User: The target is the antitoxin HigA-1 from Rhodospirillaceae, possibly just one domain of it, and the binder is a nanobody.

Target sequence: MYKLNREPTHPGVILKEFFLEPNNISVLAFAAEAGLSRKHLSQIVNGHAGITPDTAVRIAAVIGNTAQFWMNGQTAYDLWHAEKRLAEGKPVRRNAFAIKRRDEAA

Starting nanobody: QVQLQESGGGLVQAGGSLRLSCAVSGSTFNPDLLGWYRQAPGKQREFVASIFNNGSTFYRDSVKGRFTISRDNAKNTVYLQMNSLKPEDTAVYYCNALNFFYSGTPGEDRYWGQGTQVTVSS

The two are predicted to dock like this:
């Protein structure tokens, strides 16, 4: 059966929902503190652009958490979409080059 | 599988305090983000507080200074200390955990508890 996973939340949406909106911080103000263009950050928080490592370190510095948190979120999002494309496309044979173990003889 | 269990809700007079707890159980679950949300009758669920695995915290403006979120990673438990409670804090409070991966697999990144009722009387 195809995986029943839901699409993960885009890490930019996490930034918007967990930090910006609850504290009434505008995209313009956050972008200024993080050294990001307002346009680029807007695309991130709306889920239209990914978070790169350079952006992750800037966001983490302003937030006070780790760049790894943001990269983990982006990686989960990207892997989910890659797996979805694979499942919708031609099949890939799992363990295509696996060698049978000797103890399978019984 | 991940399970969240809230406790500590109840009835309290305005100005009073409550402490909510949320026990997070499951395999080797180590949440990337833990938080509290609330929902009053006829309203949408709203963010209250969150805590990252590095201890950084965030609060809704209306609760800042009154509520304190904390976590005990050894016990896989998150707490919400609620002081100076107001009638407008009346809601069902939900624990939420966010994990980018469960057993190395992305997706299904948010988990919710069943909720605990907090009622603040005037």

What does the site look like?

Reply: It combines helical surfaces, including target I14, F18, F19, F69 and A76, with loops around target N5 to T9, P22 and G64. Numbering is sequential along each chain, with no antibody scheme. All structures and binding outcomes here are computed rather than measured. Each variant is compared with the reference, the best design so far.

User: What happens with F to I at position 100 and F to E at position 101? These CDR3 rings lie against target I14, F69, N72 and G73, and target T75, A76 and L79, respectively.

Reply: Predicted affinity falls sharply, and no reliable binding mode emerges. Shrinking one ring and replacing the other with a charge probably sacrifices nonpolar packing.

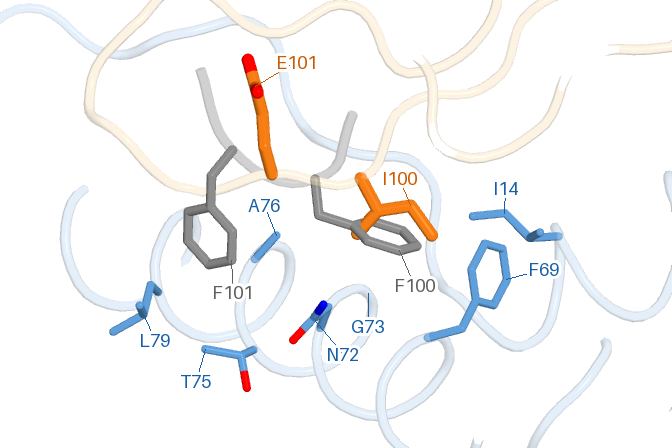
Positions 100 (F to I) and 101 (F to E) near target I14, F69 and A76, with old side chains gray, new ones orange and target residues blue. Dashes in these pictures mark polar contacts in a single prediction; the text counts only contacts that most of the models share.

User: And L to N at position 33 with P to R at position 106? Binder L33 touches target F69, while binder P106 meets target A76, L79 and W80 and hydrogen-bonds through its backbone to target N5.

Reply: This is a large predicted loss, with no dependable pose. Both substitutions put polar groups at greasy contacts, so either could be responsible.

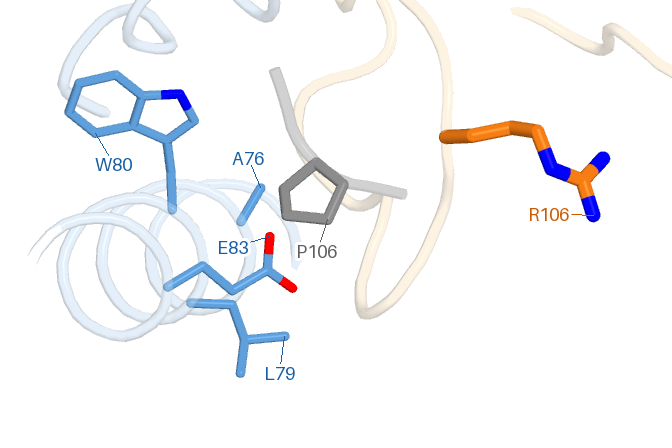
P to R at position 106, overlaid on the reference pose near target A76, L79 and W80.

User: What about F to S at position 101 and G to M at position 107? The ring covers target T75, A76 and L79, and the glycine grazes target N5, R6, P8 and W80.

Reply: Computed binding goes down, and the placement is uncertain. Serine offers little packing surface, and methionine may crowd the loop.

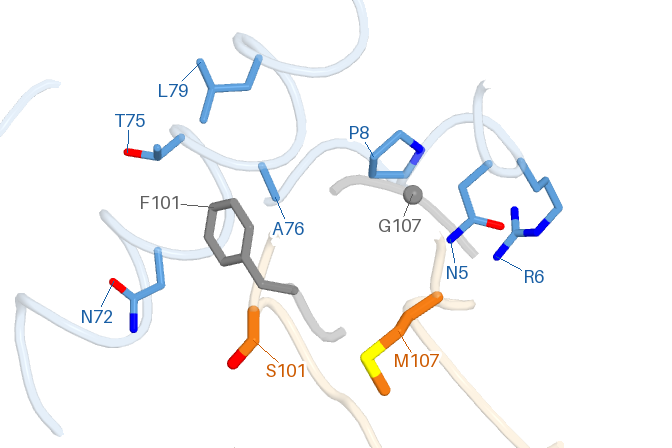
F to S at position 101 and G to M at position 107, near target N5, P8 and L79.

User: Suppose G to P at position 107, that same lightly touching glycine, accompanies F to L at position 52, which rests on target N65 and F69.

Reply: The variant is predicted to bind much more weakly and has no clear pose. Proline may restrict CDR3, while leucine lacks the flat face that could suit target F69.

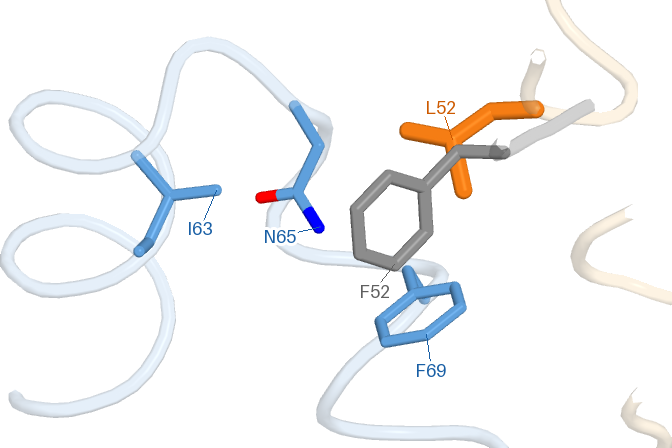
F to L at position 52, beside target I63, N65 and F69.

User: How about S to R at position 56 and Y to L at position 102? The CDR2 serine hydrogen-bonds to the backbone of target G64; the tyrosine has no lasting target contact.

Reply: Predicted affinity rises, making this the reference. Binder R56 hydrogen-bonds to the backbone of target I63 and lies against target G64, while binder L102 still makes no consistent contact. Arginine's reach may help, though the two effects aren't separated.

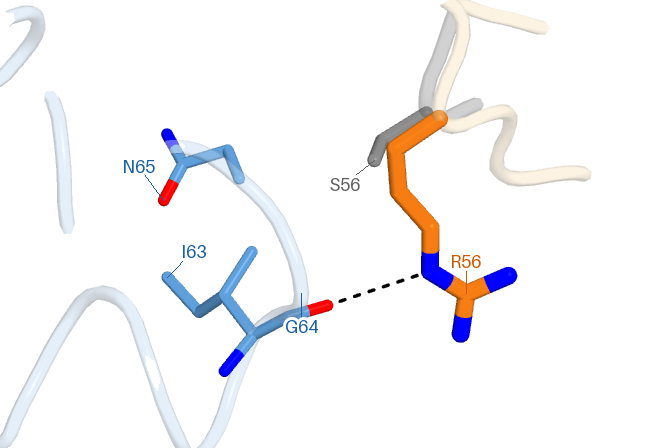
S to R at position 56, beside target I63, G64 and N65.

User: What of R to I at position 56 and R to A at position 110? Binder R56 holds target I63 and G64. Binder R110 forms a salt bridge with target E17, hydrogen-bonds to target T9 and touches target F18.

Reply: Computed binding drops steeply, leaving no trustworthy pose. Neither new side chain can hydrogen-bond, and alanine cannot pair with the target's glutamate, which plausibly contributes.

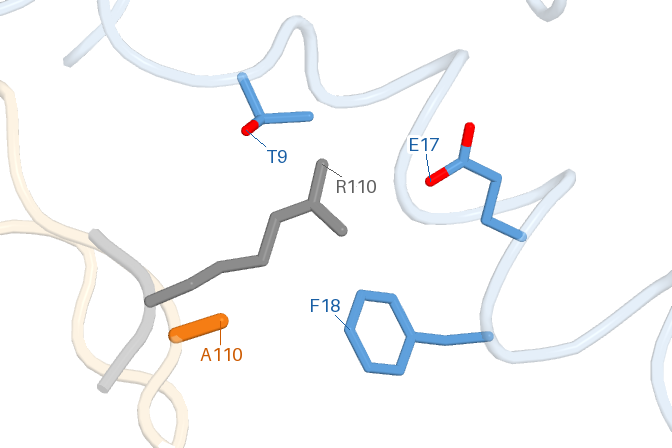
R to A at position 110, near target T9, E17 and F18.

User: And F to Y at position 52 with N to S at position 54? The ring contacts target I63, N65 and F69; the asparagine bonds to the backbone of target G64 and touches target N65 and T66.

Reply: A large predicted loss follows, without a settled pose. The added hydroxyl may fit poorly, or serine may be too short to replace the asparagine.

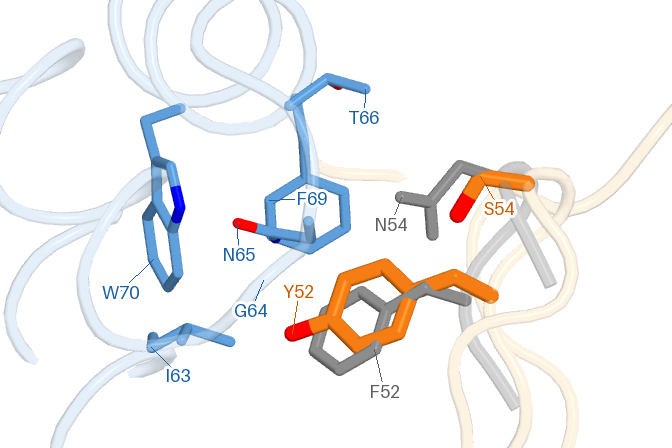
F to Y at position 52 and N to S at position 54, overlaid on the reference pose near target G64, N65 and F69.

User: What about N to I at position 96 and T to I at position 105? They only brush target F18 and N5, respectively.

Reply: Predicted affinity falls. Binder I96 now packs against target F18 and binder I105 still skims target N5, but binder P106 loses its backbone bond to target N5. A small shift in the loop may outweigh the added packing.

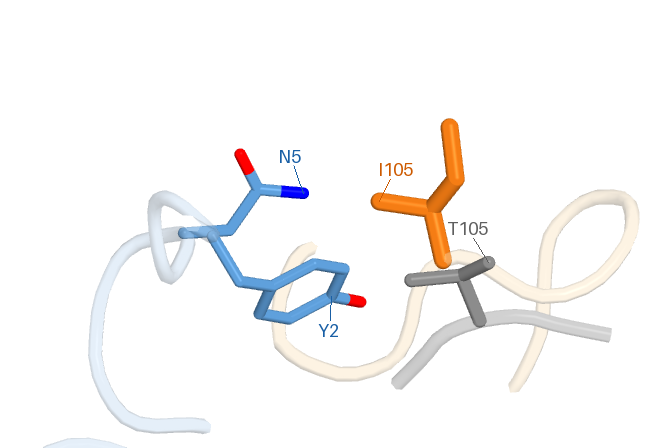
T to I at position 105, near target Y2 and N5.

User: Take F to R at position 58 with R to A at position 110. The ring sits on target F19 and I63, and the arginine engages target T9, E17 and F18.

Reply: The model predicts much weaker binding and cannot place the nanobody reliably. Both variants with alanine at binder position 110 lose heavily, suggesting that the salt bridge matters, though neither isolates it.

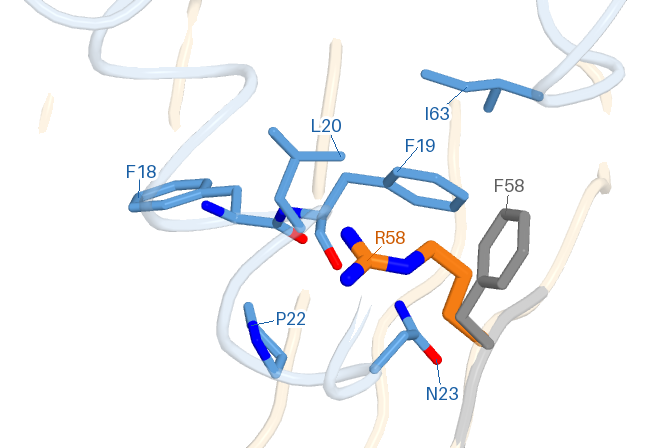
F to R at position 58, overlaid on the reference pose near target F18, F19 and I63.

User: What about F to L at position 100 and G to E at position 107? The ring meets target I14, F69, N72 and G73; the glycine skims target N5, R6, P8 and W80.

Reply: Computed binding goes down substantially. Binder L100 no longer reaches target N72, and binder E107 only grazes target N5. Binder F101 trades target T75 and A76 for N72, and binder L98 leaves target F69. Binder E108 and D109 gain salt bridges to target R6, but these apparently cannot offset the disturbed packing.

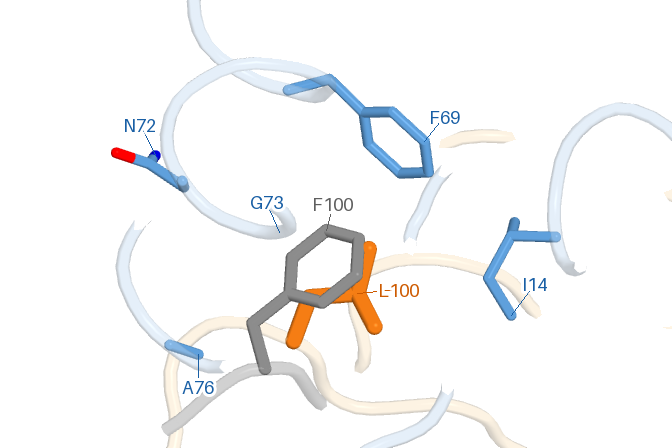
F to L at position 100, among target I14, F69, N72 and G73.

User: In CDR1, how do D to K at position 32 and L to R at position 33 fare? In the reference they touch target F69 and F18, respectively.

Reply: They bring a large predicted loss and no credible pose. Long cationic side chains may be hard to accommodate at this aromatic patch.

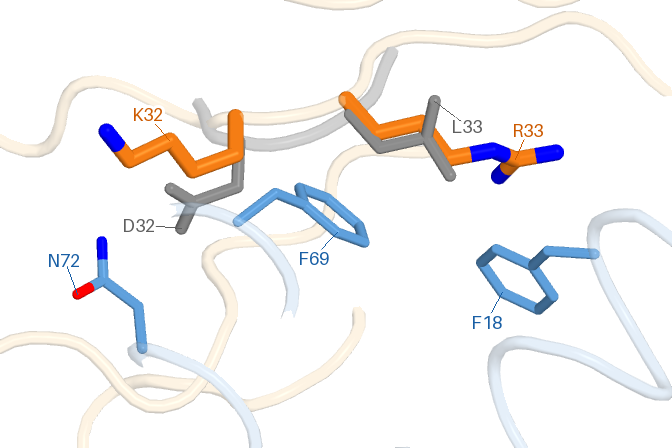
D to K at position 32 and L to R at position 33, overlaid on the reference pose near target F18 and F69.

User: And D to F at position 32 with F to I at position 100? Both touch target F69, and the latter also target I14, N72 and G73.

Reply: Predicted affinity plunges, and the pose is unresolved. A ring at binder position 32 may be too bulky, or may fail to compensate for the one removed from CDR3.

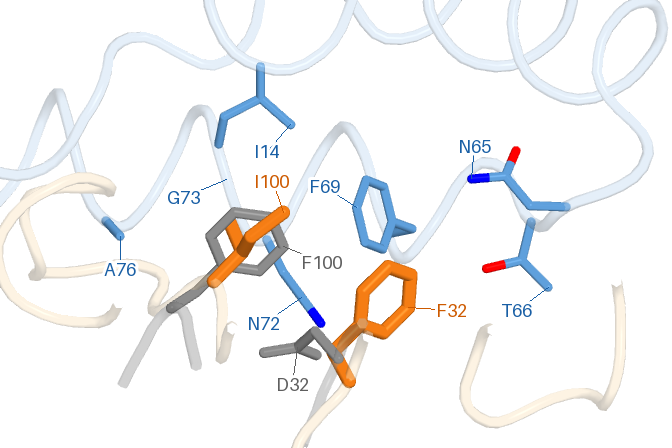
D to F at position 32 and F to I at position 100, overlaid on the reference pose near target I14 and F69.

User: What about L to I at position 33, against target F18, with P to F at position 106, against target N5, A76, L79 and W80?

Reply: This variant is predicted to bind far more weakly, with no firm placement. Both positions stay nonpolar, so shape probably matters, whether leucine's branching or proline's constraint on the backbone.

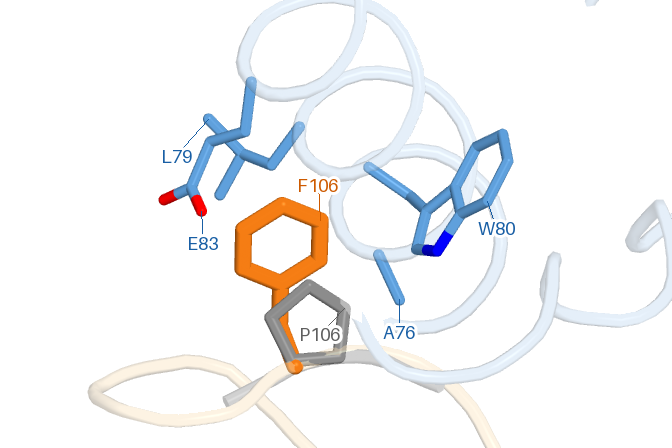
P to F at position 106, near target A76, L79 and W80.

User: How about F to W at position 100 and D to N at position 109? The ring contacts target I14, F69, N72 and G73; the aspartate touches target P8 and hydrogen-bonds to target T9.

Reply: Computed binding goes up, and this becomes the reference. Binder W100 keeps those contacts, reaches target P11 and hydrogen-bonds to the backbone of target F69. Binder N109 packs on target P8 and T9, keeping the bond to the latter's backbone. Binder F47 and F52 pick up target F18, while binder R110 leaves it. The larger indole, with its NH donor, plausibly fits better, but the asparagine may also contribute.

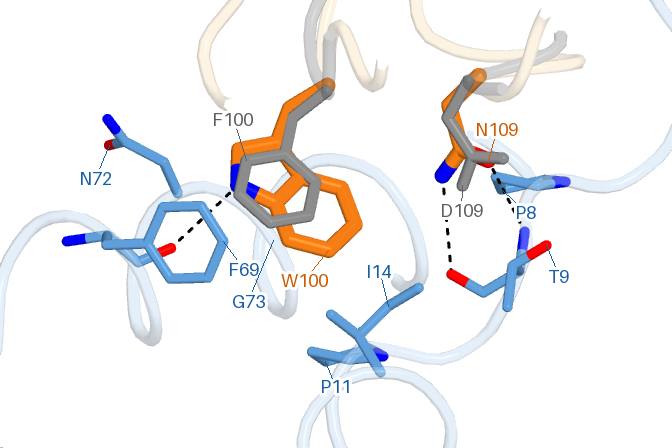
F to W at position 100 and D to N at position 109, near target T9, P11 and F69.

User: And L to F at position 98 with E to D at position 108? The leucine contacts target I14 and F69; the glutamate rests on target R6, backbone bonded to backbone.

Reply: That gives a predicted loss. Binder D108 keeps its contacts, but binder F98 retains only target I14, and binder L33 also leaves target F69. The added bulk may disrupt this cluster.

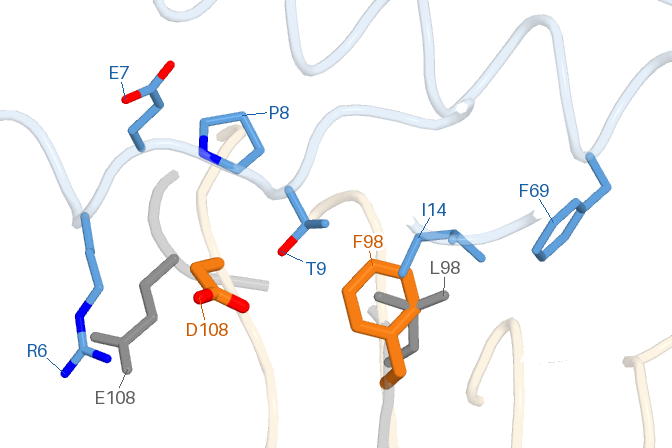
L to F at position 98 and E to D at position 108, near target R6, I14 and F69.

User: What of R to N at position 56 and N to D at position 109? They bond to the backbones of target I63 and T9, respectively, and the asparagine packs on target P8 and T9.

Reply: Predicted affinity falls a long way. Binder N56 bonds to the backbone of target G64 instead, binder D109 recovers its earlier contacts, and target I63 passes from binder F58 to F52. These modest shifts don't explain so large a drop.

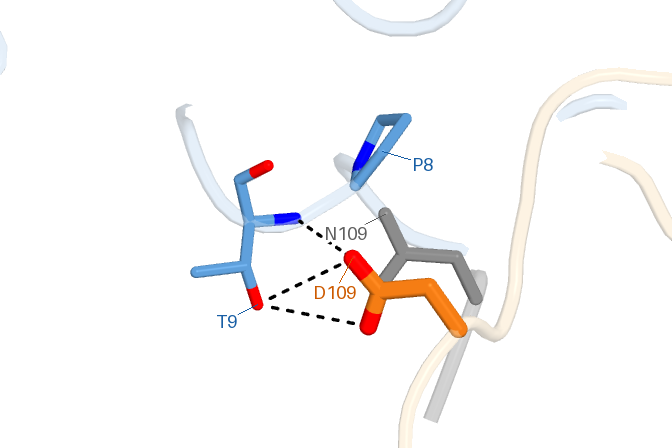
N to D at position 109, beside target P8 and T9.

User: Consider W to I at position 100 and G to L at position 107. The indole spans target P11, I14, F69, N72 and G73; the glycine skims target N5 through P8 and W80.

Reply: Computed binding goes far down, with no convincing pose. Isoleucine gives up the indole's breadth and hydrogen bond, and leucine may crowd the loop.

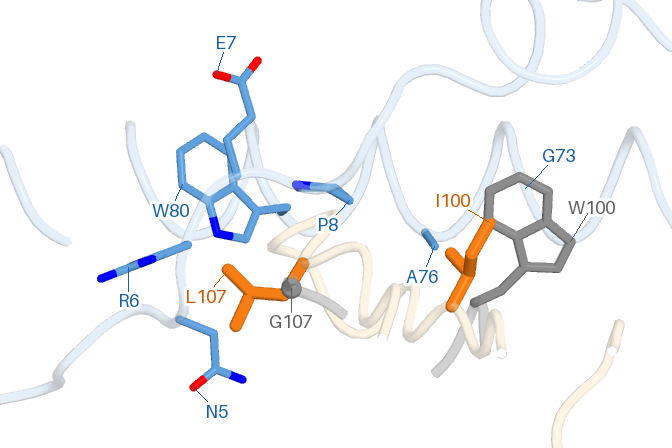
W to I at position 100 and G to L at position 107, overlaid on the reference pose near target P8, G73 and W80.

User: And L to M at position 34 with F to R at position 58? The leucine makes no regular target contact, and the ring lies on target F18, F19 and I63.

Reply: The result is a predicted gain and a new reference. Binder M34 still has no stable contact, and binder R58 keeps only target F19. Binder L33 gains target F19, and binder Y37 gains target P22 and a bond to the backbone of target F18, while binder F47 and F52 leave that residue and binder R56 loses its bond to target I63. The interface may settle more favorably. Arginine is evidently tolerated here, pointing toward the alanine at binder position 110 in the earlier pairing, although the background differs.

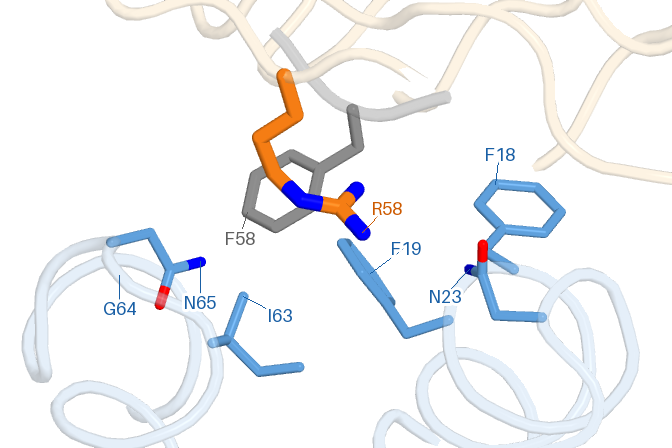
F to R at position 58, near target F18, F19 and I63.

User: Which design comes out best?

Reply: That last variant, predicted to bind far more tightly than the start, with a confidently modelled interface. It carries M34, R56, R58, W100, L102 and N109.

Final nanobody: QVQLQESGGGLVQAGGSLRLSCAVSGSTFNPDLMGWYRQAPGKQREFVASIFNNGRTRYRDSVKGRFTISRDNAKNTVYLQMNSLKPEDTAVYYCNALNWFLSGTPGENRYWGQGTQVTVSS

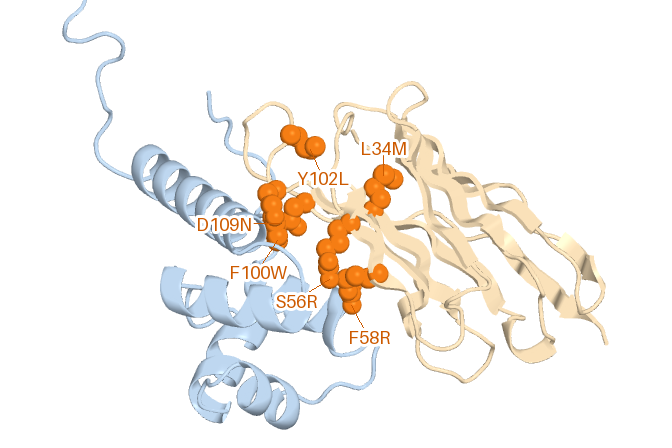
The final complex, with the target pale blue, the binder pale orange and side chains that differ from the start as orange spheres.

User: So what does this target want from a binder?

Reply: The predictions favor nonpolar packing bordered by hydrogen bonds, though paired substitutions leave individual credit uncertain. Binder position 100 suits a large aromatic, preferably tryptophan, against target P11, I14 and F69. Binder L33, F52 and L98 surround target F69, while binder F101 and P106 cover the helix around target A76. Framework Y37 and F47 meet target F18 and P22.

At the edges, the predictions favor binder R110 opposite target E17, N109 at target T9, R56 by target G64 and R58 against target F19. They disfavor variants with smaller aliphatic residues at binder position 100, polar ones at 33 or 101, extra bulk at 32 or 98, alanine at 110, or any tested replacement of binder F52, P106 or G107.